The starting design was a 71-residue minibinder that laid two helices against A-type ATP synthase subunit D from the Asgard group.

Target sequence: MIAGIHPTRMELLILKRRRSLAEKGHDLLKEKRDALIMEFFDILEDTRKLRSDVNNALKEAYEALAMAKMVMGPLKVEEVASGVPPILALDVSTRNVMGVRVPLLRVEEKPEAALISSYGFTDTSAKLDEAVEKFRNALKAIIRLAETEAAVKRLAEEIEKTKRRVNALKYIIIPRITNTIKFIELHLEEREREDLFRMKRIKSILASKAS

Starting binder: DAEKRVFRRLAKGLKESLKKKLKSGSKHSRQVRLVRAAFRYLFENFGFFEDDDFFDDFFDDFFDDFDDFFD

Computed backbone of the complex, before any changes:
Amino acid sequence: MIAGIHPTRMELLILKRRRSLAEKGHDLLKEKRDALIMEFFDILEDTRKLRSDVNNALKEAYEALAMAKMVMGPLKVEEVASGVPPILALDVSTRNVMGVRVPLLRVEEKPEAALISSYGFTDTSAKLDEAVEKFRNALKAIIRLAETEAAVKRLAEEIEKTKRRVNALKYIIIPRITNTIKFIELHLEEREREDLFRMKRIKSILASKAS
Amino acid sequence: DAEKRVFRRLAKGLKESLKKKLKSGSKHSRQVRLVRAAFRYLFENFGFFEDDDFFDDFFDDFFDDFDDFFD
């Protein structure tokens, strides 16, 4: 406020309108908060399945590699593992969840899949091929879980931000406007009483002159 | 050890494609930061990663090249 703002009926009207808008904004933000909380828990529930999927995929991948080690020997597996082609690619974009932008991860396989067979055609290389495929699936599951965990984190941040805005309106902004309205109303009532007293005095003076 | 090497080889393409994407636009840097934080959260709070230095080293190596884009 500019210091020395004059309490007028126009200013009172503007403040009452501003309070009404703040109250409506408070209600809308509460609805947004509640909707975000519901979506947050829905996505959080999905993480349990995804964590189980990651655990299972990793278990299968480690078991498959252990089997390849049994067939080929650990030294041979280590040598061939260094030749595994980098066939996976990651694309990062955005998706919208209840107005909140969250990361969207896509895993793509490059056409270099034919190069996987370049490191061997023996029976032992077939076991390693199976193990590498299991590790590819495990990595895809991990990336999907990371996508979902990033979405959970972003939604939690937005919920906290919205909660702070709801609280600021309820406990700071709306009461401040309300108290300013009360102050202006009291000042205008006092001015009205002074004006009425002046009119009563003038009336008394005029009545005494008529006589 | 072999597990570490397989993961490293498979993830190399992921790392290179992500580096290319980040160089082409600053919009994706926030999303990659969220993904990095999500991976770190998983390593700290998900049982099979929690006591394995391999995954810490792997993902630190994976994201080291991106620090210039986040700061």

All structures and outcomes here reflect a computational view of the interface, not laboratory measurements.

The binder's first helix ran across the target's hydrophobic F135 and L139 toward the strand carrying L90 and V92. Its second helix covered target P103, L105 and A146 and ended near R51, V54 and L58. Each step modified the best design so far, and only improvements were carried forward.

## Step 1: Positions 7 and 10

With F to M at position 7 and L to E at position 10, the binder was predicted to bind more loosely. Binder F7 had packed against target F135, L139 and I142, and binder L10 against target V84, F135 and R136. The variant could not be placed reliably, but burying a charge there was probably costly.

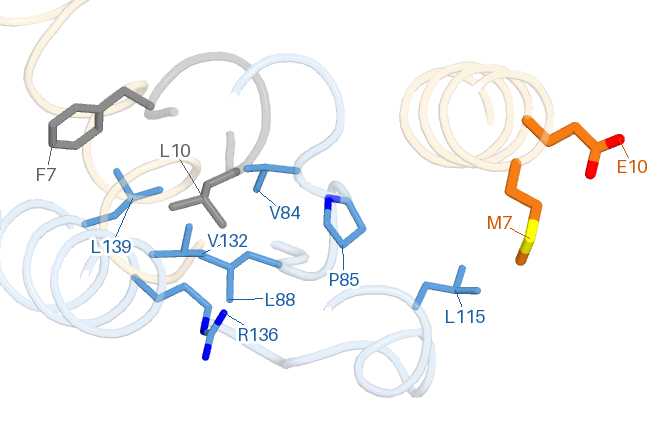
L to E at position 10 and F to M at position 7, overlaid on the earlier pose near target V84, R136 and L139, with old side chains gray, new ones orange and target residues blue. Each close-up shows one of several predicted models, with close polar atoms joined by dashes; some don't hold up in repeat predictions, and the text doesn't count them.

## Step 2: Position 35

With V to E at position 35, the modelled grip worsened. Valine had rested on target P103 and L105. No dependable pose emerged, although those nonpolar partners would offer a carboxylate little in exchange for its surrounding water.

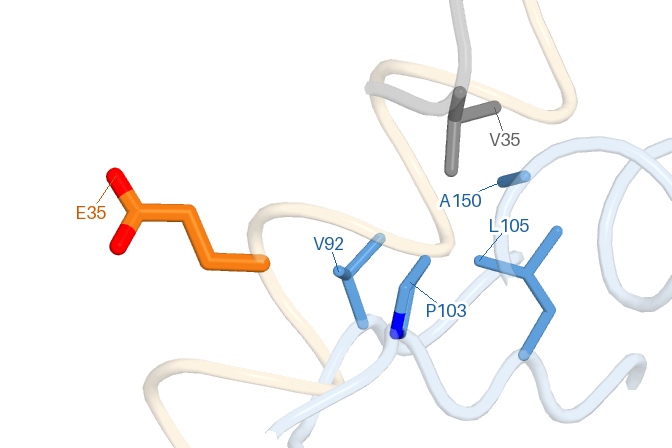
V to E at position 35, overlaid on the earlier pose near target P103 and L105.

## Step 3: Positions 10 and 12

For L to F at position 10 with K to E at position 12, the computed verdict was detrimental. Binder K12 had only grazed target P86, whereas binder L10 sat within the interface. A ring may have crowded that site, but the pose was uncertain and neither substitution was tested alone.

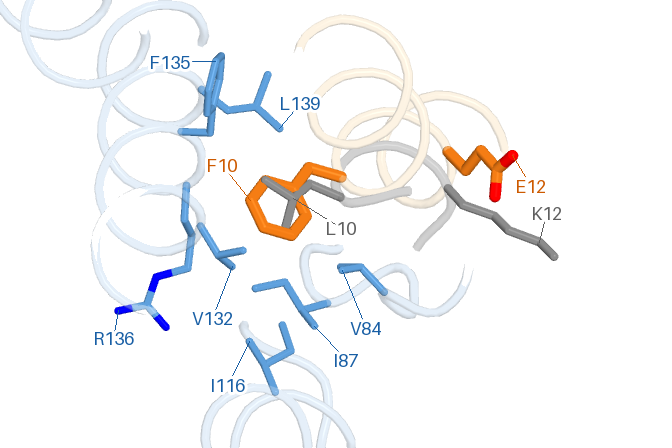
L to F at position 10 and K to E at position 12, with target V84, F135 and R136.

## Step 4: Positions 10 and 28

L to I at position 10 with H to L at position 28 was a predicted loss for binding. Binder H28 had leaned on target S93. Losing that polar partner or moving the branch point at position 10 might have mattered; without a trustworthy pose, the cause stayed open.

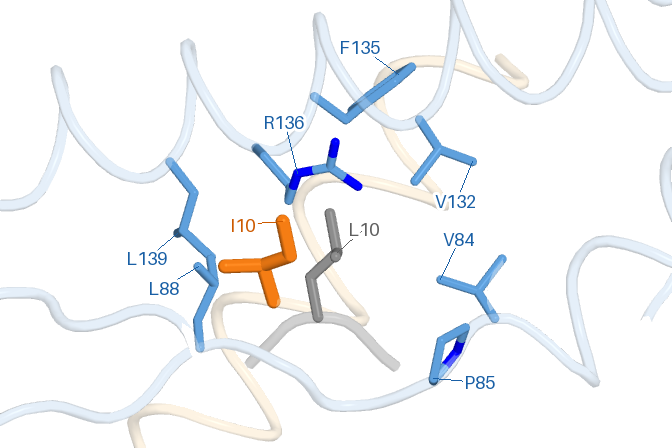
L to I at position 10, overlaid on the earlier pose near target V84, F135 and R136.

## Step 5: Position 21

With K to M at position 21, the predicted hold tightened. A salt bridge to target D91 gave way to packing on target V92. Binder F39 also gained contact with target L90, while binder S17 left target A89. Covering the strand's nonpolar surface was apparently worth more than the ion pair, and M21 was kept.

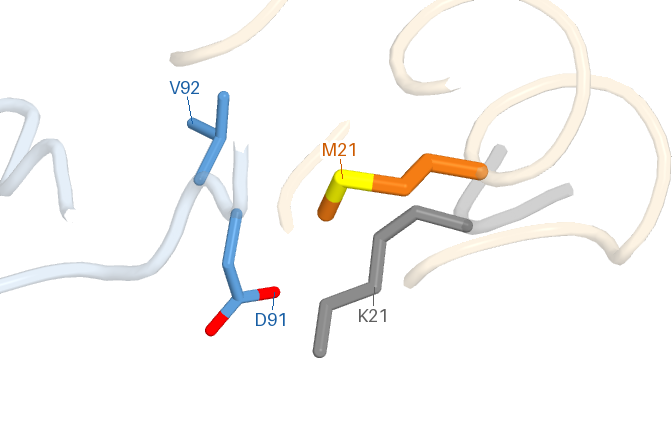
K to M at position 21, beside target D91 and V92.

## Step 6: Position 10

After L to P at position 10, the binder was expected to hold on far more loosely than the best design so far. Its placement was unresolved. Proline lacks the backbone hydrogen needed for helical hydrogen bonding, so it probably distorted the first helix besides removing leucine's packing.

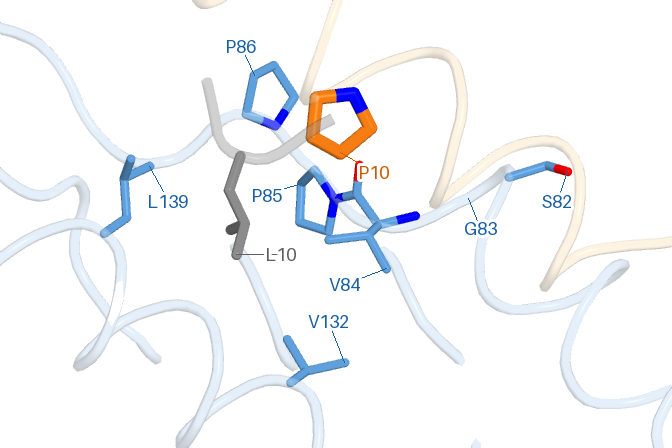
L to P at position 10, overlaid on the earlier pose near target V84, P85 and L139.

## Step 7: Positions 6 and 39

Once V to I at position 6 and F to L at position 39 were introduced, predicted binding was tighter. Binder I6 retained target A81 and F135 and also reached L65 and V132. Binder L39 kept only target A146 among the ring's partners, while binder L42 gained target I142. Fuller packing at position 6 plausibly helped, but the effects were not separated. Both substitutions were kept.

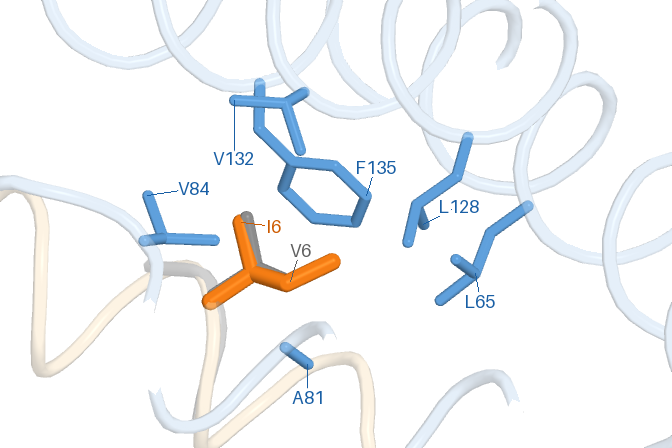
V to I at position 6, among target L65, A81, V132 and F135.

## Step 8: Positions 10 and 14

With L to Q at position 10 and L to V at position 14, the modelled grip improved. Binder Q10 still packed on target R136 and added a hydrogen bond to the backbone of target P85. The smaller binder V14 touched only target L90. Unlike the glutamate, phenylalanine, isoleucine and proline tried earlier, glutamine has a side chain that donates hydrogen bonds. That may explain its fit, although V14 could also have contributed. Both were carried forward.

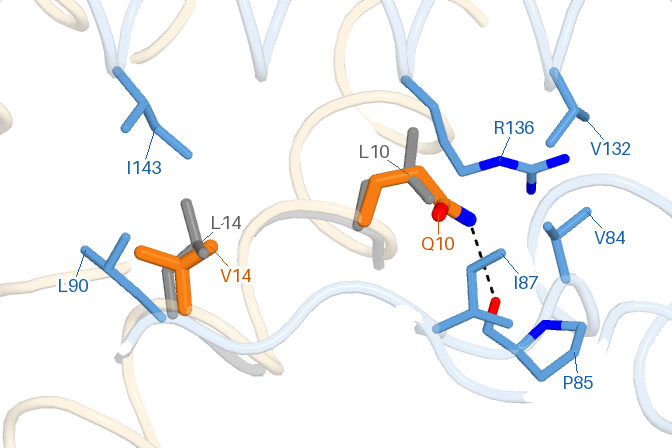
L to Q at position 10 and L to V at position 14, with target P85, L90 and R136.

## Step 9: Position 31

Q to T at position 31 was computed to be strongly detrimental. Threonine still touched target T94 and P103 but lost V102 and a hydrogen bond to the R101 backbone. Binder H28 also lost its hydrogen bond to target T94. The shorter side chain apparently lacked the necessary reach.

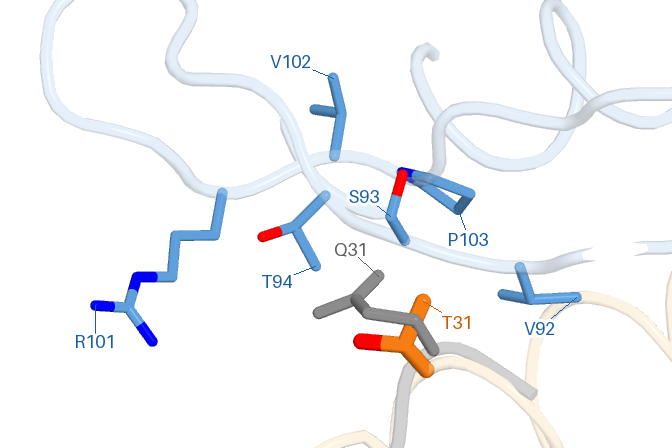
Q to T at position 31, with target T94, R101, V102 and P103.

## Step 10: Position 46

F to Y at position 46 was neutral for predicted binding and was not kept. Tyrosine stayed on target V54 and L58 but left L145, suggesting that the ring preserved the main packing while the hydroxyl added little.

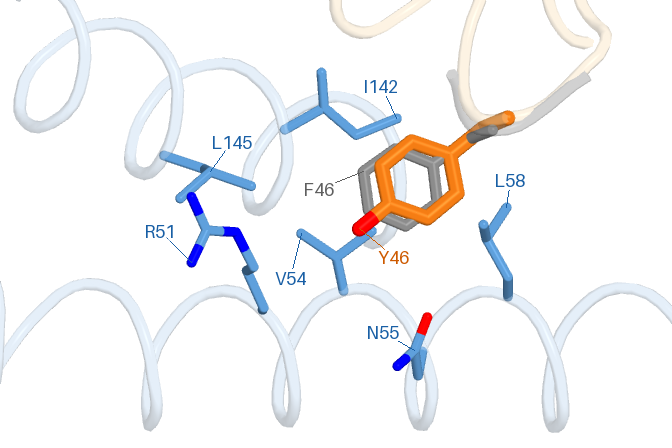
F to Y at position 46, near target V54, L58 and L145.

## Step 11: Positions 3 and 21

With E to A at position 3 and M to L at position 21, the predicted hold loosened greatly. Alanine gave up the salt bridge to target K69 and packing on L65, while leucine still met target V92. Binder I6, F7 and Q10 also lost contacts, suggesting a poorly seated first helix. Either substitution could have contributed.

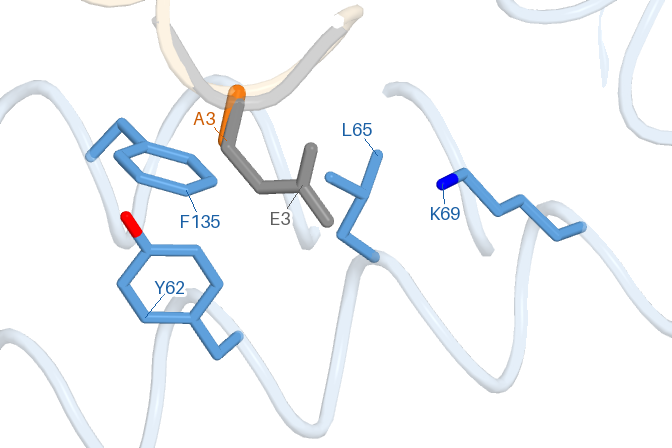
E to A at position 3, with target Y62, L65, K69 and F135.

## Step 12: Positions 3 and 11

After E to Q at position 3 and A to K at position 11, expected binding was far weaker than for the best design so far. No reliable structure resulted. Glutamine removed the charge facing target K69, and lysine introduced bulk and charge where alanine had brushed target L139; both were plausible penalties.

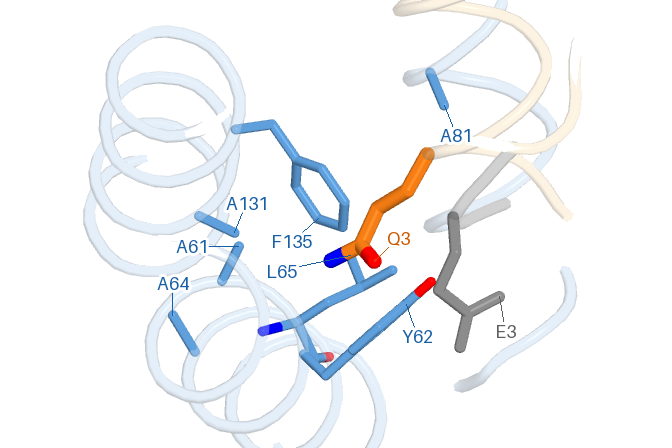
E to Q at position 3, overlaid on the earlier pose near target Y62, L65 and F135.

## Step 13: Position 34

Once L to R at position 34 was made, the binder was predicted to bind more loosely. Leucine had packed against target K153 and R154, whose long side chains offer nonpolar surface. Arginine still touched R154 but brought a like charge close, probably causing repulsion.

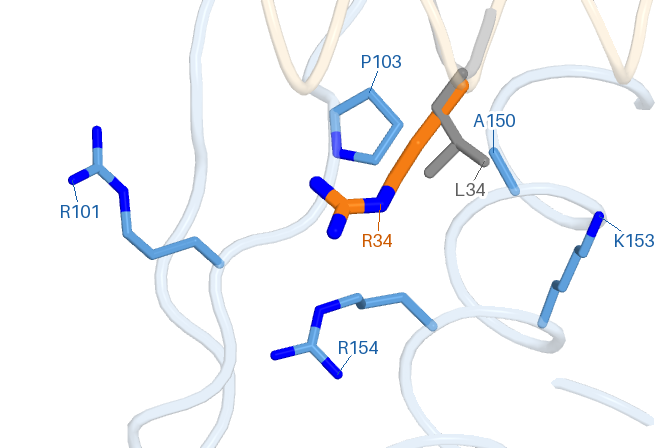
L to R at position 34, beside target K153 and R154.

## Step 14: Positions 21 and 43

With M to Q at position 21 and F to L at position 43, the modelled grip weakened. Glutamine packed on target V92 and hydrogen-bonded to its backbone, while leucine kept target I142 but lost L139. The new bond perhaps failed to repay reduced hydrophobic burial at one or both sites.

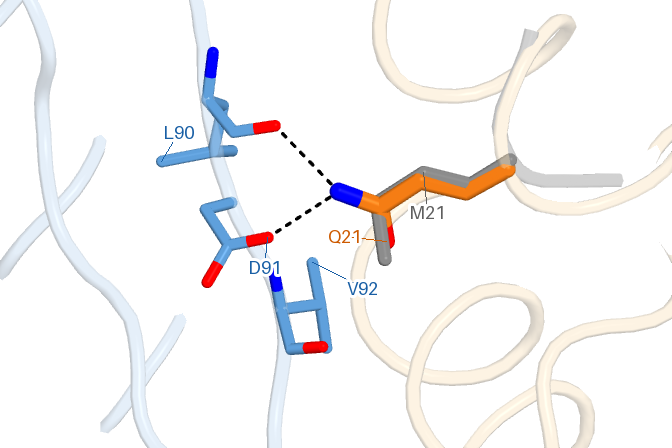
M to Q at position 21, with target L90, D91 and V92.

## Step 15: Positions 1 and 45

For D to S at position 1 with N to E at position 45, the computed verdict was beneficial. Binder E45 turned a glancing contact with target R51 into a salt bridge, and binder F46 gained target I142. Serine, like aspartate, only skimmed target E78 but may have eased repulsion. Both were kept, their individual contributions unknown.

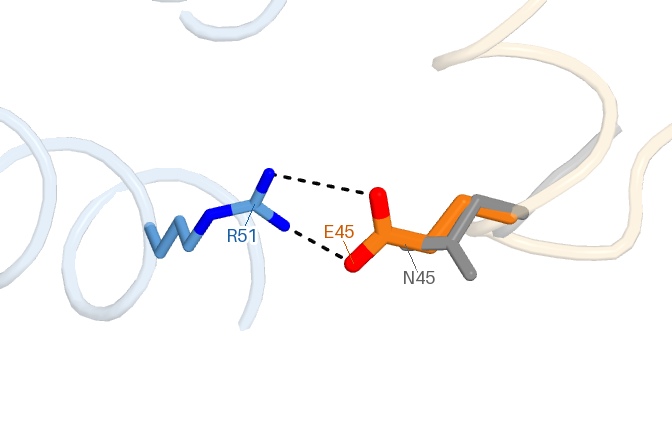
N to E at position 45, beside target R51.

## Step 16: Positions 3 and 31

E to A at position 3 with Q to E at position 31 was neutral for predicted binding, and neither was kept. Binder A3 again lacked the bridge to target K69, while binder E31 formed one with target R101. The effects may have cancelled, or alanine may have cost less than step 11 suggested.

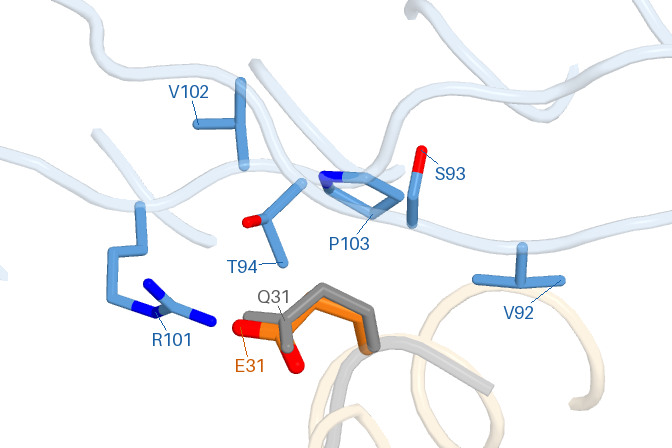
Q to E at position 31, with target T94, R101 and P103.

## Step 17: Position 7

With F to M at position 7, the predicted hold was essentially unchanged, so F7 stayed. Methionine kept target L139 and exchanged F135 and I142 for A138. This tolerance, although seen in a later design, pointed to binder E10 as the likelier problem in step 1.

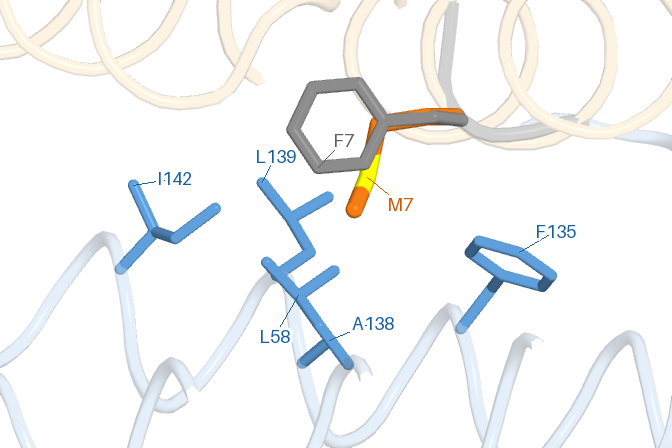
F to M at position 7, among target F135, A138, L139 and I142.

## The resulting design

The best design overall came from step 15 and was predicted to bind far better than the start, with a confidently modelled interface. Its new residues were S1, I6, Q10, V14, M21, L39 and E45.

Final binder: SAEKRIFRRQAKGVKESLKKMLKSGSKHSRQVRLVRAALRYLFEEFGFFEDDDFFDDFFDDFFDDFDDFFD

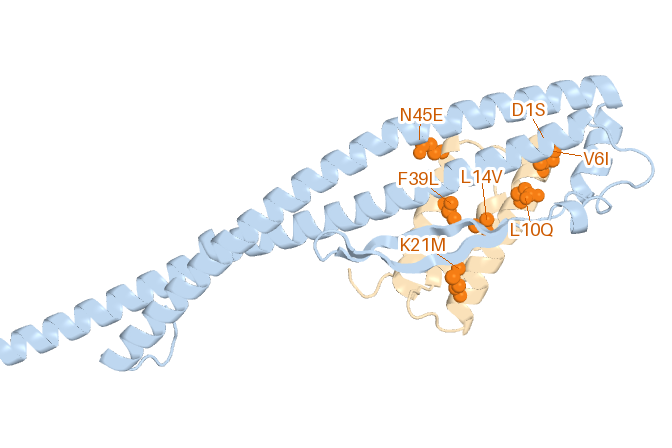
The final complex, with the target pale blue, the binder pale orange and side chains that differ from the start as orange spheres.

The predictions favored a broad hydrophobic face: binder I6 and F7 around target F135, binder V14, L18 and M21 along target L90 and V92, and binder V35 on target P103 and L105. Binder L39, L42, F43 and F46 extended it across the target's helices. Position 7 tolerated methionine, and position 46 tyrosine.

Around that face, they favored polar side chains long enough to reach a partner: binder Q10 at the target P85 backbone, glutamine or possibly glutamate at position 31, and acids at positions 3 and 45 facing target K69 and R51. They disfavored an acid at binder position 35, arginine at 34, the shorter threonine at 31 and proline at 10.